The target was a bacteriocin immunity protein from Lactobacillaceae.

Target sequence: MKSNEEEITRKNTKQYVKELYSLLMKRPDQSAELLNITDVLLQVYKKIDQVKNPEALVNRLINYIRILASKGRIHFPAPQEDLIIKLGAIGQKAGLNGLYMADFSDKSQFYSPLEKMPRRE

Starting binder: MTALQRRIIRLERELDELVDRMFEAHEKGDYREFRRLLRKFYRKAAELLRAVRQDAREMRRRGKPPLVQ

All structures and changes in binding described here were computed, not measured.

The first candidate had glutamine in place of Phe23, which lay in the binder's first helix against the target's Lys18, Tyr21, Leu42 and Tyr45. Computed binding went down sharply, and the binder could not be placed reliably. A smaller, polar amide probably could not replace the ring on this largely nonpolar patch. The starting design remained the incumbent.

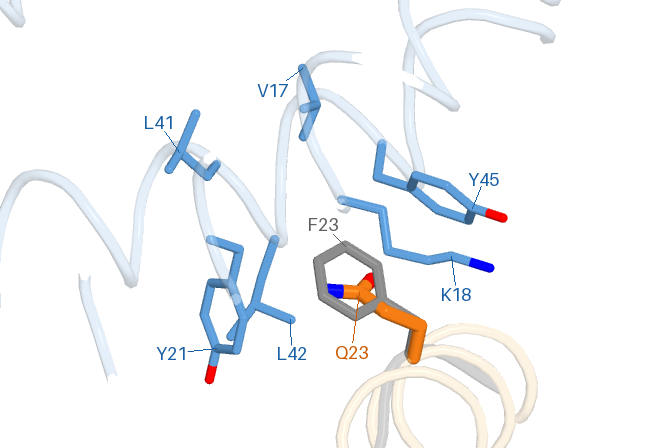
Glutamine (new, orange) in place of Phe23 (old, gray), laid onto the earlier pose, with target residues (blue) including Lys18, Tyr21, Leu42 and Tyr45. Only one of the repeated predictions is pictured each time, with dashes for its possible hydrogen bonds; the discussion ignores those that don't recur across predictions.

Next came isoleucine in place of Phe34, a second-helix residue resting on the target's Leu42. This candidate came out far behind in the prediction. Isoleucine kept no lasting contact, presumably for lack of reach. The binder's Met22 also left target Tyr21, though its Leu49 picked up target Pro28.

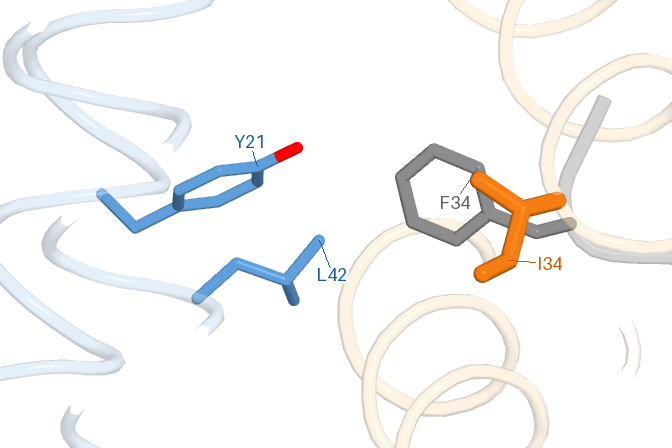
Isoleucine in place of Phe34, with target Tyr21 and Leu42.

The third candidate combined glutamate in place of Leu15, threonine in place of Asp16 and glutamine in place of Phe41. On the target, the leucine had touched Lys26, the aspartate had bonded to Ser22 and Lys26, and the phenylalanine had covered Met25. The set was predicted to destabilize the complex greatly. In a shifted pose, Thr16 hydrogen-bonded to target Lys26 and Gln41 to target Tyr21, while Glu15 made only glancing contact. The new bonds apparently did not repay the lost salt bridge and nonpolar packing.

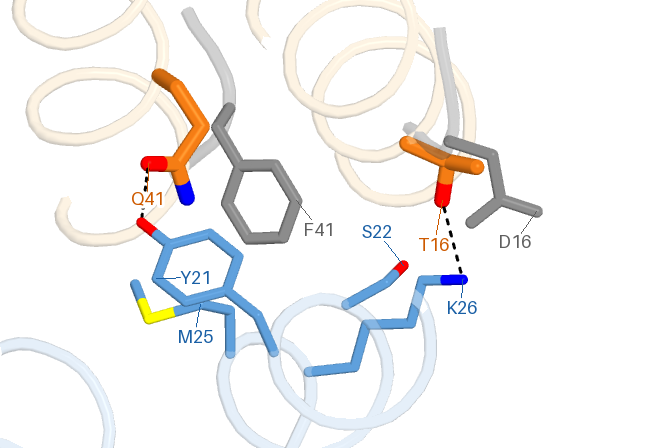
Glutamine in place of Phe41 and threonine in place of Asp16, with target Tyr21, Ser22, Met25 and Lys26.

Alanine in place of Val19 was tried with asparagine in place of His26 and methionine in place of Leu49. The valine had nestled among target Lys18, Tyr21 and Ser22, the histidine had met target Leu42, Gln43 and Lys46, and the leucine had grazed target Pro28. Computed binding fell steeply, leaving no dependable pose. Shrinking two first-helix side chains may have hollowed out the interface, although no mutation was isolated.

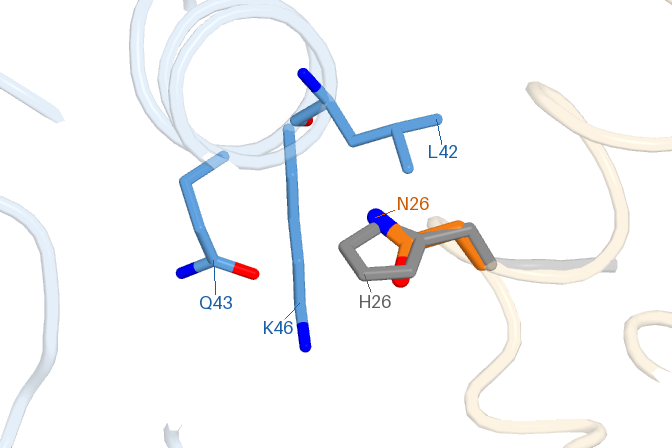
Asparagine in place of His26, laid onto the earlier pose, with target Leu42, Gln43 and Lys46.

Aspartate in place of Glu12 shortened a first-helix side chain that had only brushed the target's Lys26. Computed binding went up sharply, and this became the incumbent. Asp12 formed a salt bridge with that lysine. With the charge unchanged, the likely explanation was geometry: one methylene fewer left the carboxylate better placed and less mobile.

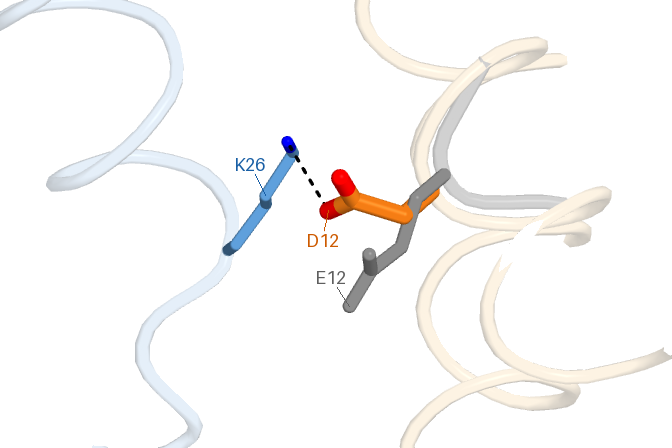
Aspartate in place of Glu12, with target Lys26.

Glutamine in place of Lys40 altered a second-helix position with no persistent target contact. The prediction came out about level, and the incumbent stayed. Glutamine found no partner either, which suggested that this charge mattered little to the interface.

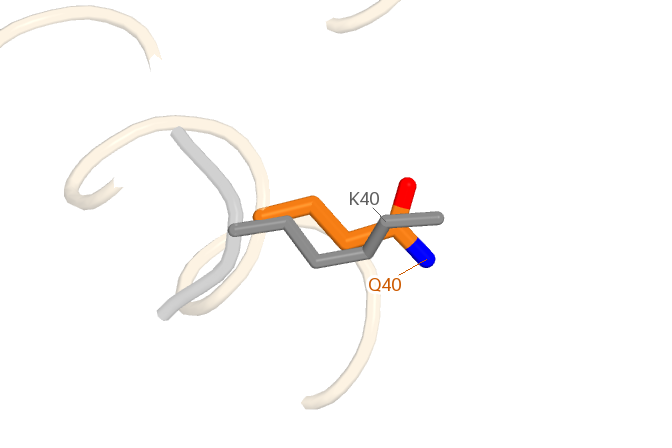
Glutamine in place of Lys40, with no target residue near enough to draw.

That mutation returned alongside tyrosine in place of Arg35 and tyrosine in place of Leu48, second-helix residues that likewise had no regular partner on the target. The combination came out ahead in the prediction, and all three were carried forward. Tyr35 hydrogen-bonded to target Lys46, and Tyr48 lay against target Lys26. The binder's His26 lost its hydrogen bond to target Gln43, while its Glu27 paired with target Lys14 but neared target Asp49. Since Gln40 alone had done little, the tyrosines probably supplied the gain, in unknown shares.

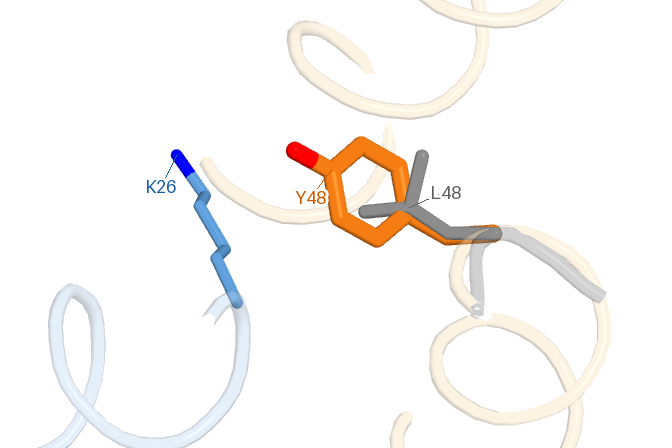
Tyrosine in place of Leu48, with target Lys26 and the old binder laid onto the new pose.

The following candidate carried tyrosine in place of Phe23, tyrosine in place of Leu49 and valine in place of Arg53. These had contacted, respectively, the target's patch around Tyr21, its Gln30 and the backbone of its Pro28. Computed binding dropped a long way. Tyr23 kept the ring's neighbors and Tyr49 reached target Pro28, but valine lost the backbone hydrogen bond, and the binder's Tyr48 left target Lys26. Those losses may have contributed, as may the cost of burying a hydroxyl at position 23.

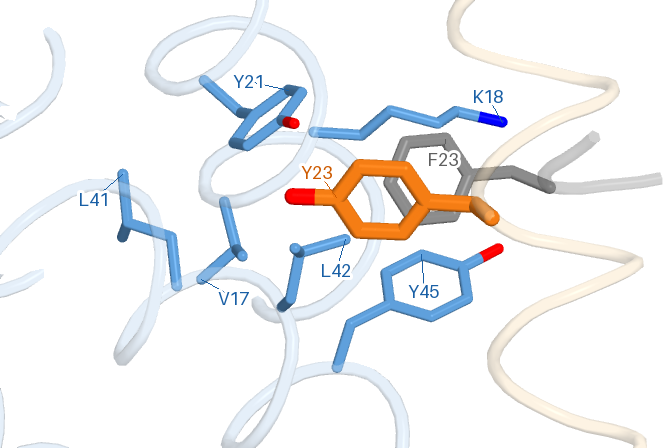
Tyrosine in place of Phe23, with target residues including Lys18, Tyr21, Leu42 and Tyr45.

Glutamine in place of Asp16, tyrosine in place of Val19 and arginine in place of Val52 came together. The aspartate had paired with target Lys26, Val19 had sat against target Lys18 and Ser22, and Val52 had skimmed target Pro28. The prediction put this candidate far behind, without a trustworthy pose. Crowding at position 19 and the missing negative charge were both plausible causes.

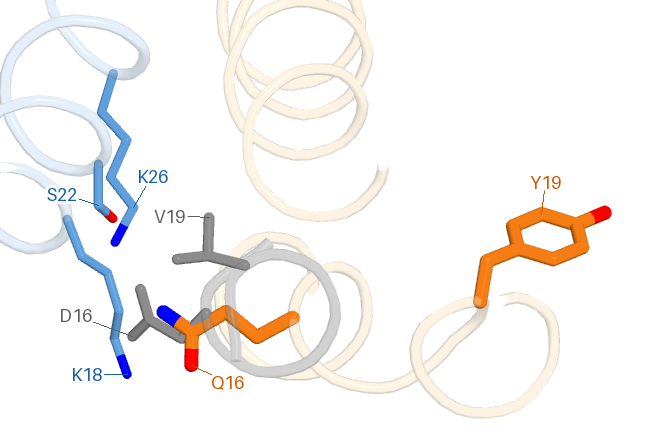
Tyrosine in place of Val19 and glutamine in place of Asp16, laid onto the earlier pose, with target Lys18, Ser22 and Lys26.

Along the first helix, another candidate had aspartate in place of Leu15, serine in place of Val19 and tryptophan in place of Asp20. The leucine had leaned on target Lys26 and the valine on target Lys18 and Ser22, while Asp20 had formed a salt bridge with that Lys18. These mutations were predicted to destabilize the complex severely. Ser19 hydrogen-bonded to target Ser22, but Asp15 disengaged, Trp20 scarcely reached target Lys18, and the binder's Phe34 came off target Leu42. The hydrogen bond seemed poor compensation for the lost packing and charge pairing.

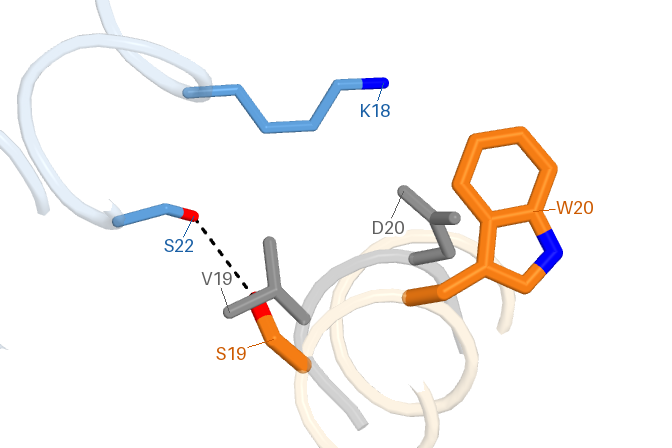
Serine in place of Val19 and tryptophan in place of Asp20, with target Lys18 and Ser22.

Then came phenylalanine in place of Leu15, lysine in place of Glu27 and tyrosine in place of Phe34. On the target, the leucine had touched Lys26, the glutamate had bonded to Lys14 and Tyr45 near Asp49, and the original ring had touched Leu42. Computed binding went down heavily. Yet Phe15 and Tyr34 kept those partners, Tyr34 added a hydrogen bond to target Tyr21, and Lys27 paired with target Asp49. The binder's Asp16 did lose its salt bridge to target Lys26, but the contacts did not readily explain so large a fall.

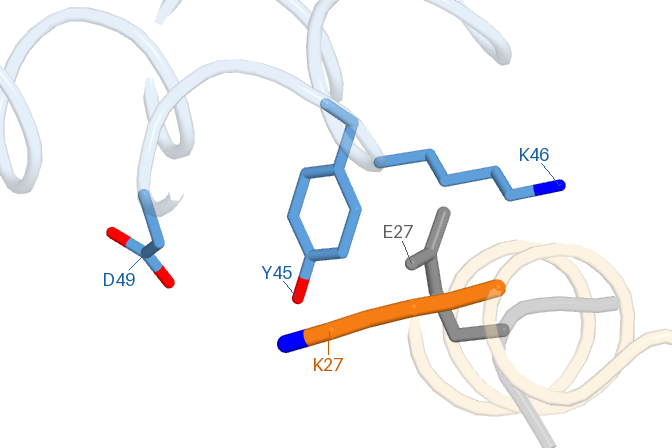
Lysine in place of Glu27, with target Tyr45, Lys46 and Asp49 and the old binder laid onto the new pose.

Alanine in place of Glu27 removed the same carboxylate from among the target's Lys14, Tyr45 and Asp49. It was predicted to stabilize the complex and joined the incumbent. Ala27 tucked against target Lys46, while the binder's Phe23 gained contact with target Val17 and its Asp20 settled onto target Lys18. Relief of repulsion from target Asp49, perhaps with a closer fit, seemed to outweigh the lost polar bonds.

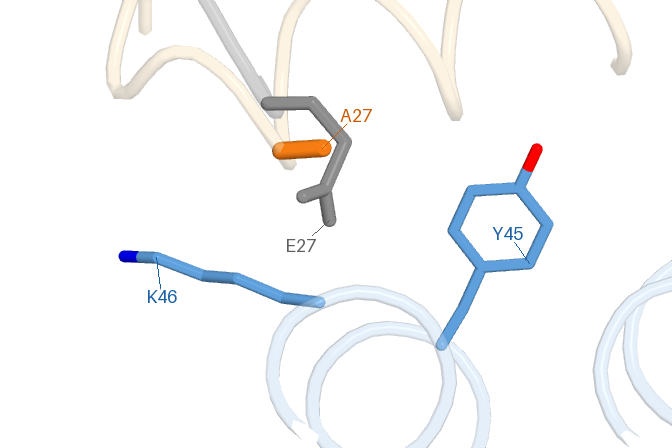
Alanine in place of Glu27, with target Tyr45 and Lys46 and the old binder laid onto the new pose.

Lysine in place of Phe23 replaced the ring now surrounded by target Val17, Lys18, Tyr21, Leu42 and Tyr45. This candidate finished far behind in the prediction. The binder adopted a different pose, with Lys23 beside the target's similarly charged Arg120. The nonpolar patch presumably could not accommodate a buried charge.

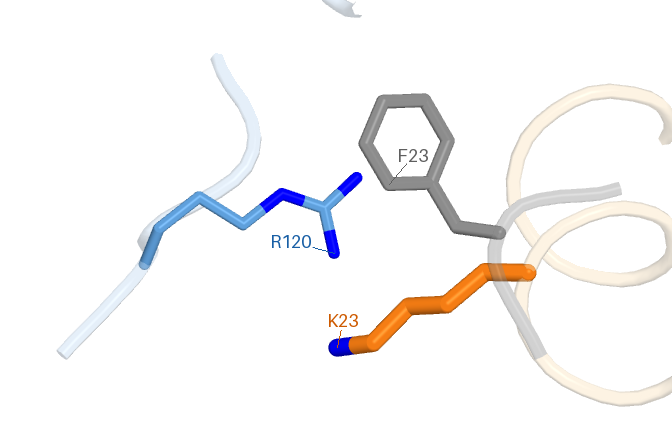
Lysine in place of Phe23, with target Arg120 and the old binder laid onto the new pose.

Proline in place of Arg53 changed a second-helix residue that by then only grazed target Pro28. Computed binding hardly moved, and the mutation was not kept. Proline had no stable contact, though the binder's Glu24 gained a hydrogen bond to target Tyr45 and its Leu49 met target Arg27. Proline usually disrupts helices, but this site was perhaps too peripheral for that to matter.

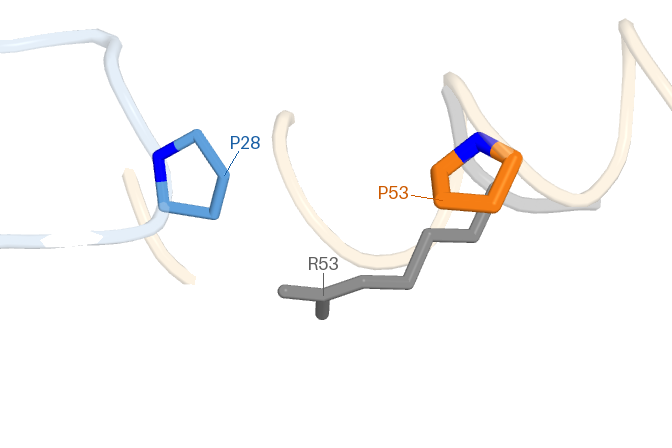
Proline in place of Arg53, with target Pro28.

Tyrosine in place of Asp12 was combined with glutamine in place of Val19 and lysine in place of Phe23. The aspartate had paired with target Lys26, and the other two had covered the surface around target Lys18 and Tyr21. Computed binding plunged, and no credible pose emerged. Lys23 had been very damaging alone and could have sufficed here.

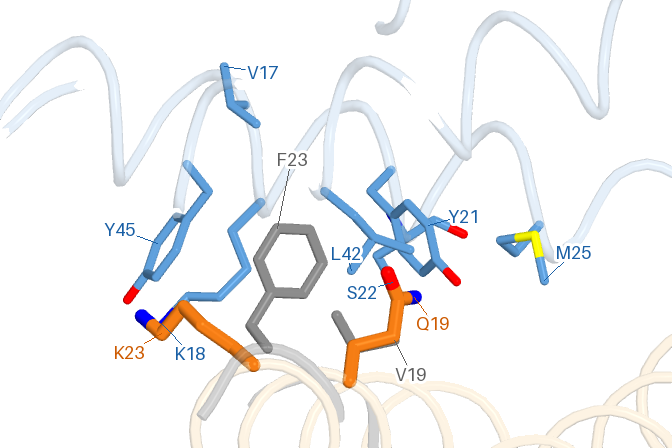
Lysine in place of Phe23 and glutamine in place of Val19, laid onto the earlier pose, with target residues including Lys18, Tyr21, Ser22 and Tyr45.

Methionine in place of Asp20 took away a side chain that had lain against target Lys18 and formed a salt bridge with it. The prediction was essentially a tie, so the incumbent stood. Methionine only brushed the lysine, and the binder's Val19 lost touch with it. That salt bridge was apparently worth little, as is common when water competes for the charges.

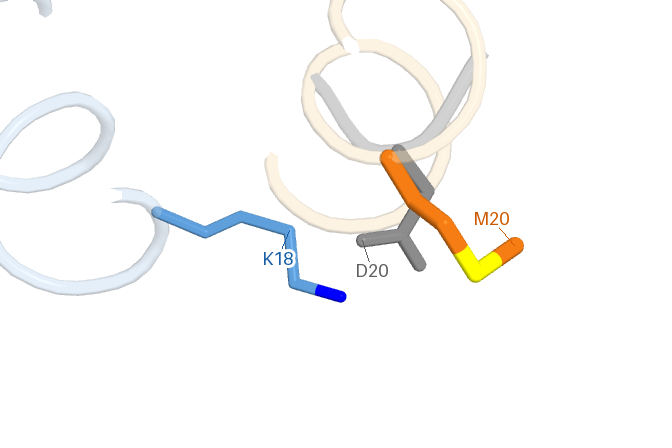
Methionine in place of Asp20, with target Lys18.

Glutamate in place of Leu15, which rested on target Lys26, was then tried alone. It came out behind in the prediction. Glu15 still touched the lysine but formed no salt bridge, while the binder's Tyr48 lost that lysine and its Val19 lost target Lys18. This position probably faced the lysine's hydrocarbon stem, which would suit leucine better than a carboxylate.

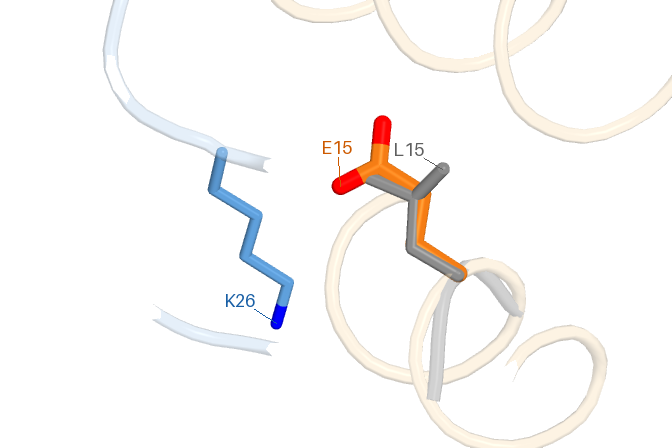
Glutamate in place of Leu15, with target Lys26.

The best design, far ahead of the start in predicted binding, carried Asp12, Ala27, Tyr35, Gln40 and Tyr48: MTALQRRIIRLDRELDELVDRMFEAHAKGDYREFYRLLRQFYRKAAEYLRAVRQDAREMRRRGKPPLVQ

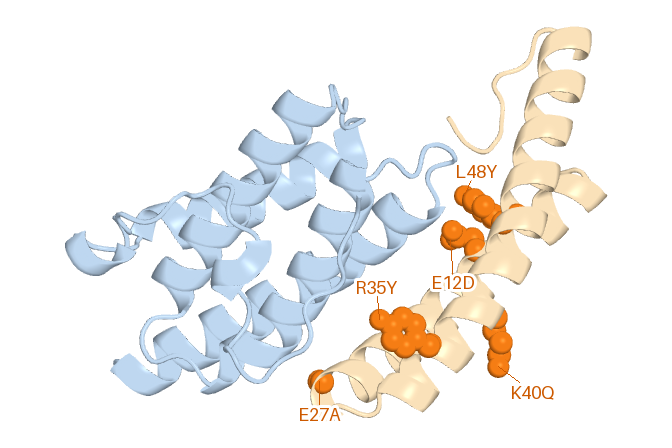
The whole final complex, with the target pale blue, the binder pale orange and side chains that differ from the start as orange spheres.

The predictions favored a nonpolar core, with the binder's Phe23 against target Val17, Lys18, Tyr21, Leu42 and Tyr45, and its Phe34 reaching target Leu42. A compact Val19 beside target Ser22, His26 by target Leu42 and Gln43, and Phe41 on target Met25 also appeared useful, though they were only changed in combinations. The target's Lys26 was best served by short acids at binder positions 12 and 16 for its charge, with Leu15 and Tyr48 lying along it. At binder position 27, near target Asp49, a small neutral residue was preferred to glutamate. Tyr35 had a less certain role, since in the final model it was the binder's Tyr31 that hydrogen-bonded to target Lys46.

Binder positions 20, 40 and 53 tolerated the single mutations tried. What the predictions disfavored was a polar or charged replacement for the ring at 23, a shorter aliphatic side chain at 34, an acid at 15, and combinations that traded nonpolar packing for hydrogen bonds.